# Tuning a minibinder against a zinc-finger protein

The target was a zinc-finger domain-containing protein from Pseudomonadota, possibly just one domain of it.

Target sequence: MKQKEFVRLLDTIFAAKGGEEMSCTDYFDSLPRYAELEASGVDAAAALPEVRHHMHQCPECEEVYLGLLALVRAEKAADRG

Starting binder: NKRRIIRIIFALRRLFLWAYRRLRRLPRLSRAEIRRLLRDFLRRAARFVRRRIEESGESDEEVLEAAEEVFEFMDEEIERV

Structure prediction before any mutation:
């Protein structure tokens, strides 16, 4: 396969997937809602499956989420008591 | 590209501000605990951005300036707690 044909194939693959995957920016903007659901005992993955999918595909993105989740859980624990 | 990385940096700033405002409203959390939680988030965000800059091979001055501006802002806000 020639270099130009390979690059064109990659462009086609990425174009076909561009409308269904959320960007890291969209992911981070969705994290407040996701964290609130998870901290409240709601099934966040069921409510926002695109966010859960992004975490599965991006371990670094999940690391940021875990930091946020710790904040929200500390907040809820303080409210109880 | 540099626009994508810059958008990520500012999305992390928005996420930080969301967390910061919520934690500062809670009188039951100590200042030390709020600082600890926010610093942990800041470290995770910094690792994420560093990794993305390294992966891109991007050392553009605009990207580095945006990162410095945003992370310095976050660090200063943590110090105000």
């Amino acid at each position: 396969m020639k270099q130009k044909e390979f690059v064109r194939l990659l462009d086609t693959i990425f174009a076909a997937k561009g409308g269904e995957e959320m960007s890291c920016t969209d992911y981070f903007d969705s994290l407040p809602r996701y964290a609130e659901l998870e901290a409240s005992g709601v099934d966040a993955a069921a409510a926002l499956p695109e966010v859960r999918h992004h975490m599965h595909q991006c371990p670094e993105c999940e690391e940021v989420y875990l930091g946020l989740l710790a904040l929200v859980r500390a907040e809820k624990a303080a409210d109880r008591g | 590209n540099k626009r994508r990385i810059i958008r990520i940096i500012f999305a992390l700033r928005r996420l930080f501000l969301w967390a910061y405002r919520r934690l500062r409203r809670l009188p039951r959390l100590s200042r030390a605990e709020i600082r600890r939680l926010l610093r942990d988030f800041l470290r995770r965000a910094a690792r994420f951005v560093r990794r993305r800059i390294e992966e891109s091979g991007e050392s553009d001055e605009e990207v580095l300036e945006a990162a410095e501006e945003v992370f310095e802002f976050m660090d200063e806000e943590i110090e105000r707690v």

Every structure and binding outcome here is a prediction, with no experimental measurement behind it.

## Step 1: R4Y + A11Y + R28I

The binder's A11 rested on the target's T25 and F28, its R28 touched the target's A78 and G81, and its R4 had no lasting contact. With these replacements, the predicted complex appeared far less stable than the starting one. No reliable pose emerged, perhaps because tyrosine overfilled the alanine's space.

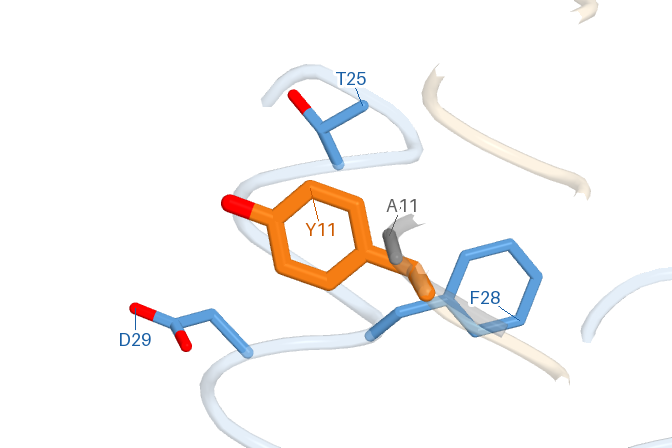
A11Y beside the target's T25, F28 and D29, with the old side chain gray, the new one orange and target residues blue. Only one of the repeated predictions is pictured each time, with dashes for its possible hydrogen bonds; only those that persist from model to model count as bonds in the text.

## Step 2: I8A + P27R + E58L

The binder's I8 leaned on the target's C24 and F28, while the other two positions made no steady contact. Predicted binding improved, making this the best design so far. A8 formed a backbone hydrogen bond to the target's T25, and R27 and L58 stayed off the interface. A smaller side chain may have let the first helix settle closer.

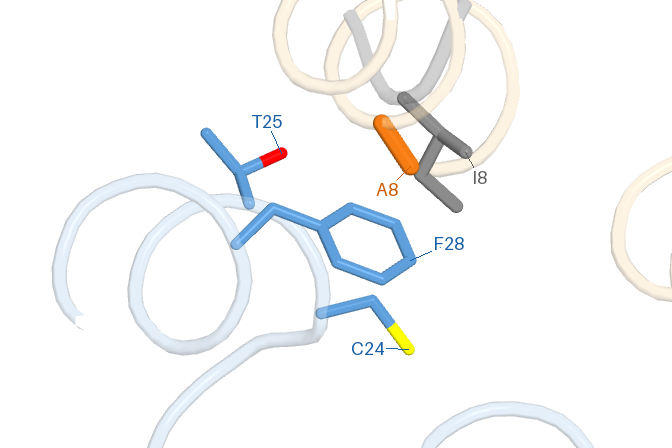
I8A beside the target's C24, T25 and F28.

## Step 3: A8L + R28M

The binder's A8 held that backbone bond, and its R28 lay against the target's A78 and G81. Taking on this pair brought a large predicted loss of binding. L8 touched the target's C24, T25 and F28 but gave up the hydrogen bond, and M28 kept only A78. Close approach may matter more at position 8 than extra greasy surface.

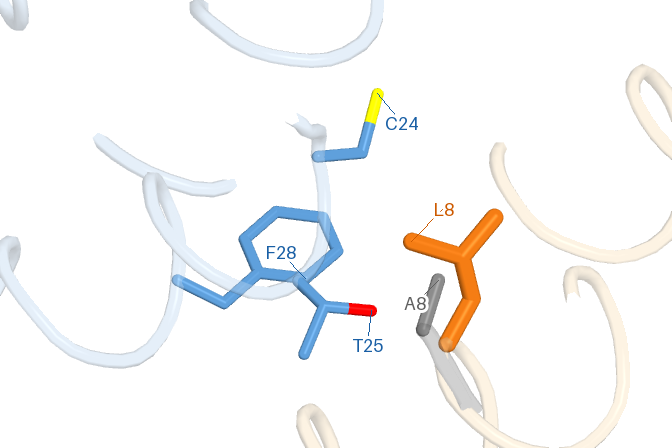
A8L beside the target's C24, T25 and F28.

## Step 4: R22Q + L38Y

The binder's R22 formed salt bridges with the target's E36 and E75, and its L38 grazed the target's L71. Relative to the best design so far, the modelled interaction was much weaker. Without a dependable pose the cause was unclear, though tyrosine may have been too bulky.

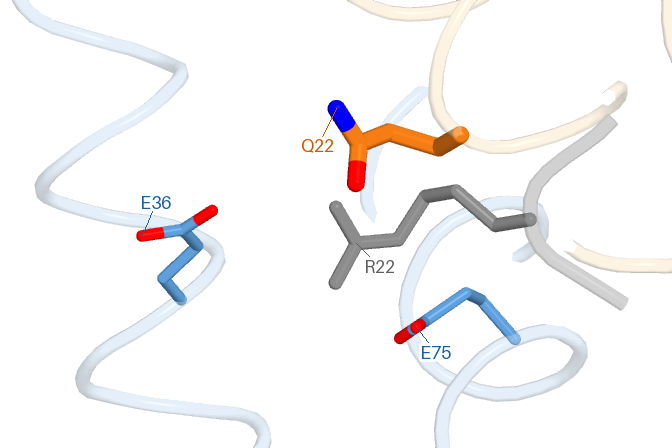
R22Q near the target's E36 and E75.

## Step 5: A11L + F48D

The binder's A11 sat on the target's T25 and F28, and its F48 covered C24, F28, E60 and C61. The pair made for a far worse predicted binder, with no convincing pose. Aspartate probably suited a largely nonpolar patch beside a glutamate poorly, and leucine may have crowded position 11.

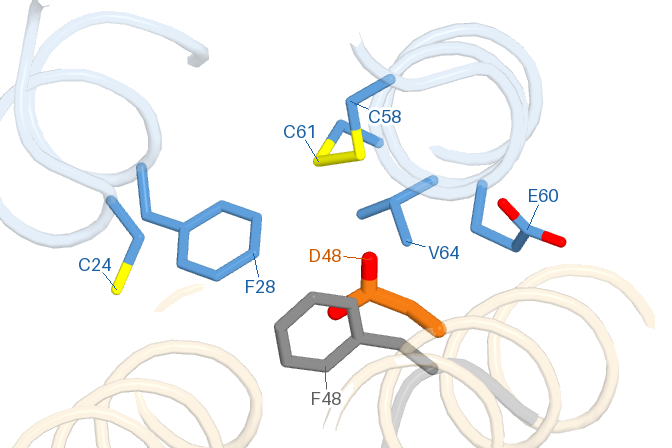
F48D among the target's C24, F28, E60 and C61.

## Step 6: R22V + L23A

The binder's R22 bridged the target's E36 and E75, while its L23 rested on the target's L71. Carrying both replacements, the binder was predicted to bind better and became the best design so far. V22 lay against L71 and E75, A23 only brushed L71, and the binder's R25 picked up a salt bridge to E75. Valine seemingly took over the nonpolar contact while a neighbour supplied the charge.

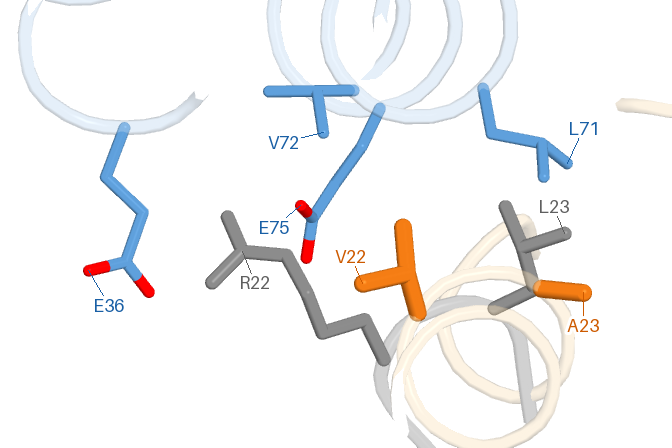
R22V + L23A near the target's E36, L71 and E75.

## Step 7: W18Y + R47K

The binder's W18 spanned the target's P32, E36, L68 and V72, and its R47 paired with the target's E63. The modelled complex appeared about as stable as the best design so far, which stayed in place. Y18 kept P32 and L68 and hydrogen-bonded to E36, while K47 lost the salt bridge. One aromatic ring could apparently stand in for another.

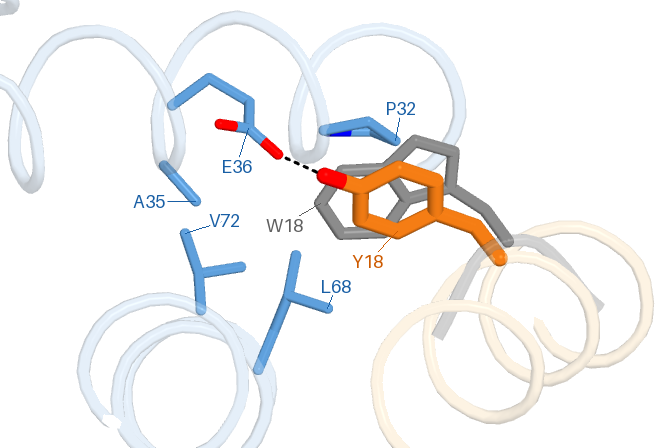
W18Y beside the target's P32, E36, L68 and V72.

## Step 8: L37A + R44N

The binder's L37 touched the target's L71, and its R44 hydrogen-bonded to the backbone of the target's E63. Predicted binding worsened sharply. N44 kept that bond, but both A37 and the binder's L38 lost hold of L71. Uncovering this target leucine was a plausible cost.

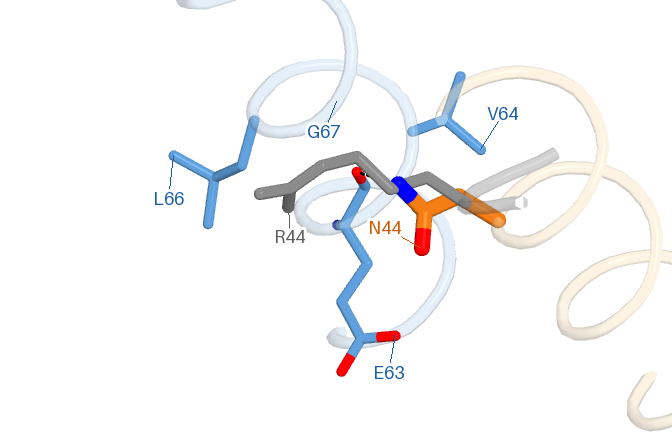
R44N near the target's E63, V64 and G67.

## Step 9: L15F + F41M

The binder's L15 nestled among the target's F28, L31, P32 and L68, and its F41 met V64 and L68. The computed result was a large loss of binding. F15 traded the target's F28 for V64, and M41 traded V64 for G67. Both stayed hydrophobic, suggesting that shape mattered too.

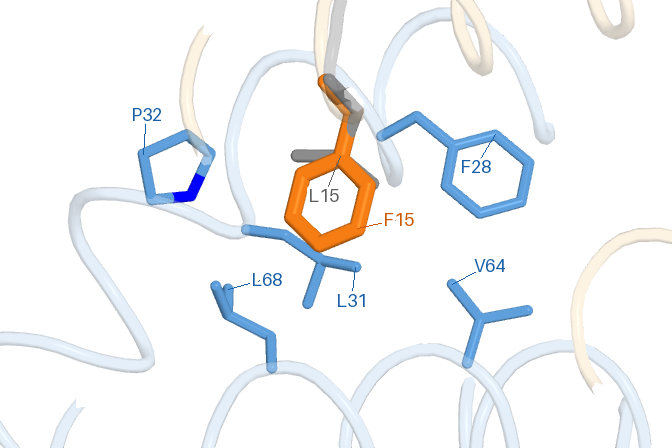
L15F near the target's F28, L31, P32, V64 and L68, with the old binder laid onto the new pose.

## Step 10: A19L + R44D

The binder's A19 skimmed the target's L68 and L71, and its R44 bonded to the target's E63 backbone. Compared with the best design so far, the predicted interaction was far weaker. L19 made fuller contact with both leucines, but D44 lost the bond and put a negative charge beside E63. Repulsion likely contributed, possibly with crowding at position 19.

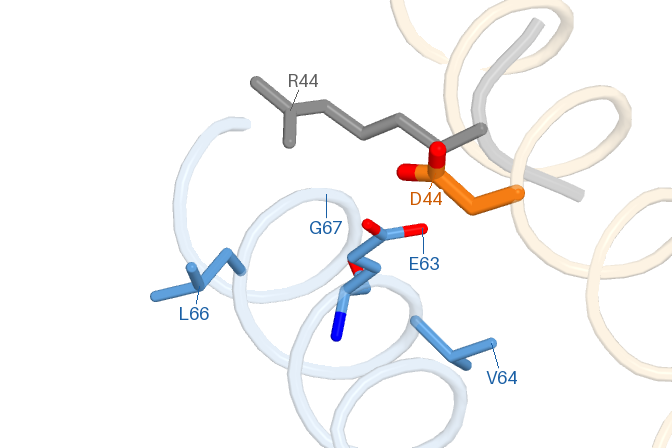
R44D near the target's E63 and V64.

## Step 11: A8Q + D40S + A45I

The binder's A8 bonded through its backbone to the target's T25, while D40 and A45 lightly touched the target's G67 and V64, respectively. These replacements made for a worse predicted binder. Q8 reached the target's C24, but the binder's positions 7 and 8 both lost their bonds to T25, again hinting that a long side chain held the helix away. S40 and I45 made no lasting contact.

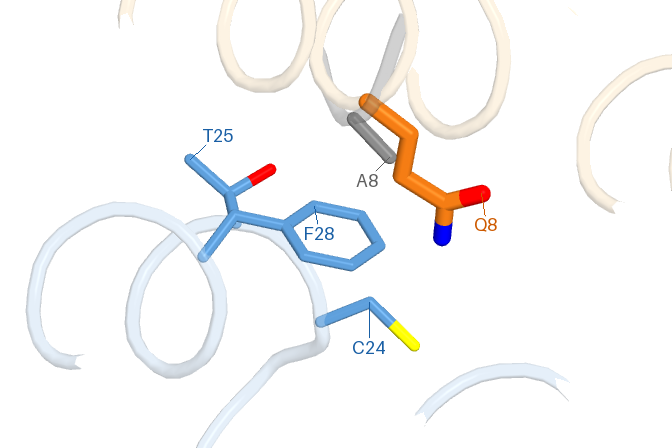
A8Q beside the target's C24, T25 and F28.

## Step 12: W18M + F41H + R47K

The binder's W18 and F41 flanked the target's L68, and its R47 paired with the target's E63. This variant was expected to bind far worse than the best design so far, and it had no reliable pose. Since step 7 had tolerated K47, losing the two large hydrophobic rings was the likelier cause.

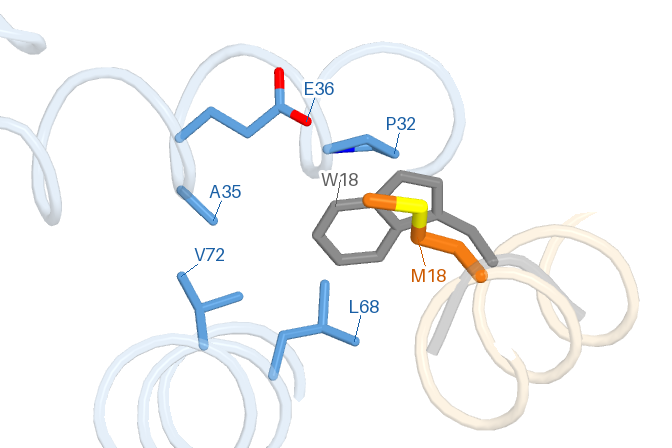
W18M near the target's P32, E36, L68 and V72, with the variant laid onto the earlier design's pose.

## Step 13: L26S + R28G + A45M

In the binder's loop, L26 touched the target's A74 and E75, and R28 its A78 and G81. The binder's A45 just reached the target's V64. With all three replaced, the predicted complex appeared more stable, giving a new best design so far.

S26 and the backbones of R27 and G28 all hydrogen-bonded to the target's D79, while M45 settled against V64. Small residues may have let the loop wrap around the aspartate, though the methionine could share the credit.

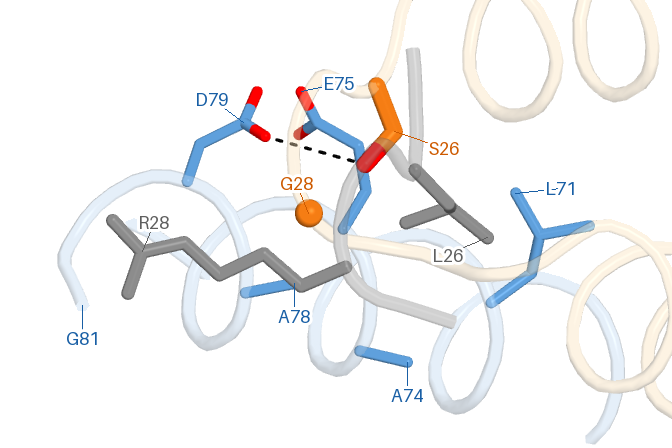
L26S + R28G near the target's A74, E75, A78, D79 and G81.

## Step 14: L15E + A19M + L29Y

The binder's L15 filled the patch between the target's F28 and L68, its A19 touched L71, and its L29 lay along A74, E75 and A78. Predicted binding fell steeply, and no credible pose remained. Burying a glutamate among nonpolar side chains was probably costly.

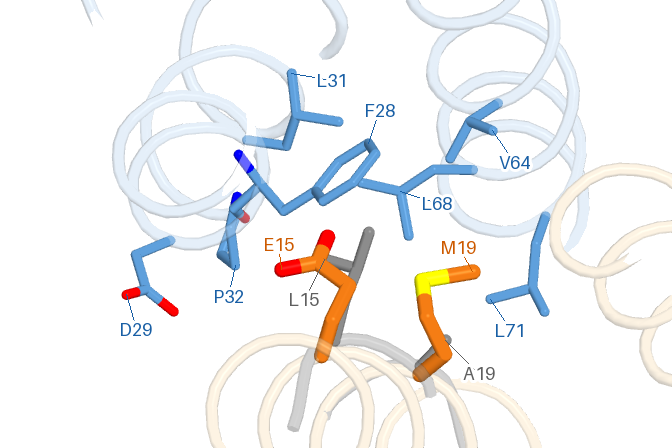
L15E + A19M near the target's F28, L31, P32, L68 and L71, with the variant laid onto the earlier design's pose.

## Step 15: L15V + L37Q + F48A

The binder's L15 and F48 both touched the target's F28 and its surroundings, and its L37 covered the target's L71 and A74. The modelled result was a large loss of binding. The pose shifted, with V15 keeping only F28 and A48 only the target's E60, although Q37 retained its neighbours. The two shortened side chains likely left the core underfilled.

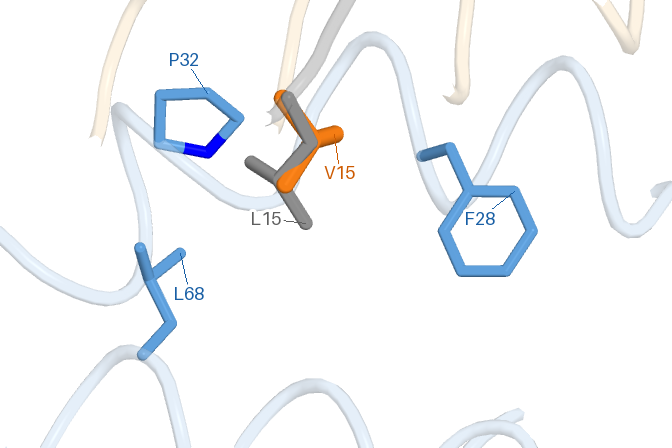
L15V near the target's F28, P32 and L68, with the old binder laid onto the new pose.

## Step 16: A8T + V22R + E55D

The binder's A8 bonded to the target's T25, its V22 touched L71 and E75, and its E55 had no steady partner. The predicted interaction was neither stronger nor weaker, so the best design so far was kept. T8 swapped the bond for contact with the target's F28. R22 regained salt bridges to E36 and E75 but sat near the target's positive K76, and D55 came close to its negative E60. Gains and penalties may have cancelled.

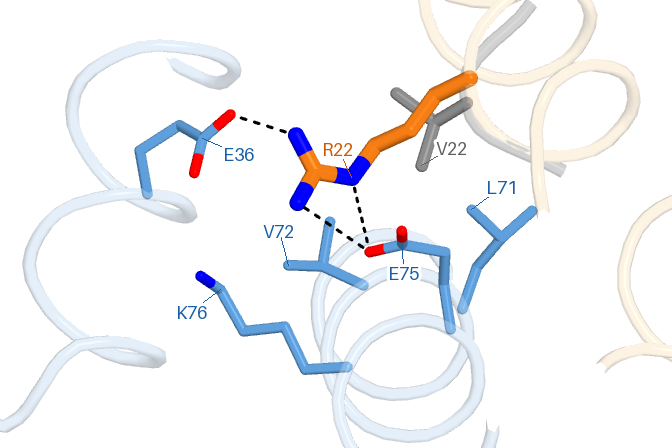
V22R near the target's E36, E75 and K76.

## Step 17: A19F + L38I + R51Y

The binder's A19 and L38 both touched the target's L71, and its R51 rested on the target's E60. The trio made for a much worse predicted binder. F19 reached the target's L68 as well as L71, I38 lost contact, and Y51 stayed on E60. The binder's W18 slipped off the target's V72 and its S26 off D79, suggesting that the new ring pushed them away.

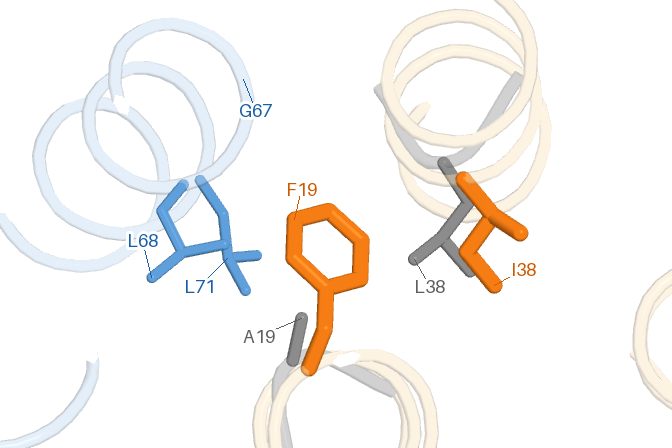
A19F + L38I near the target's G67, L68 and L71.

## The resulting design

The best design overall came from step 13 and carried I8A + R22V + L23A + L26S + P27R + R28G + A45M + E58L. It was predicted to bind far better than the start, with a confidently modelled interface.

Final binder: NKRRIIRAIFALRRLFLWAYRVARRSRGLSRAEIRRLLRDFLRRMARFVRRRIEESGLSDEEVLEAAEEVFEFMDEEIERV

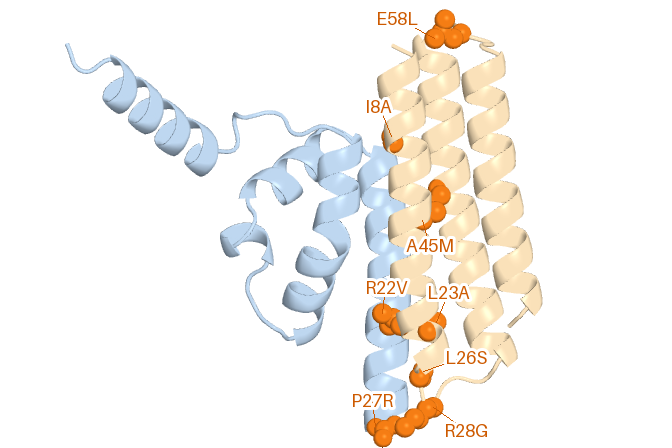
The final complex, with the target pale blue, the binder pale orange and side chains that differ from the start as orange spheres.

## What this target wants

Replacements always came in groups, so these preferences are inferences. The predictions favor a well-fitted hydrophobic core over the target's F28, V64, L68 and L71: leucine at binder positions 15, 37 and 38, phenylalanine at 41 and 48, an aromatic at 18 and perhaps methionine at 45.

They also favor small side chains at binder positions 8, 11 and 19, where the first helix runs close to the target, and valine or arginine at 22. At the edges, the binder's S26 and G28 suit the target's D79, and its arginines at 14 and 44 suit the target's D29 and E63.

The predictions argue against bulk at the tight positions, against shrinking or charging the core, and against acidic side chains facing the target's E60 and E63.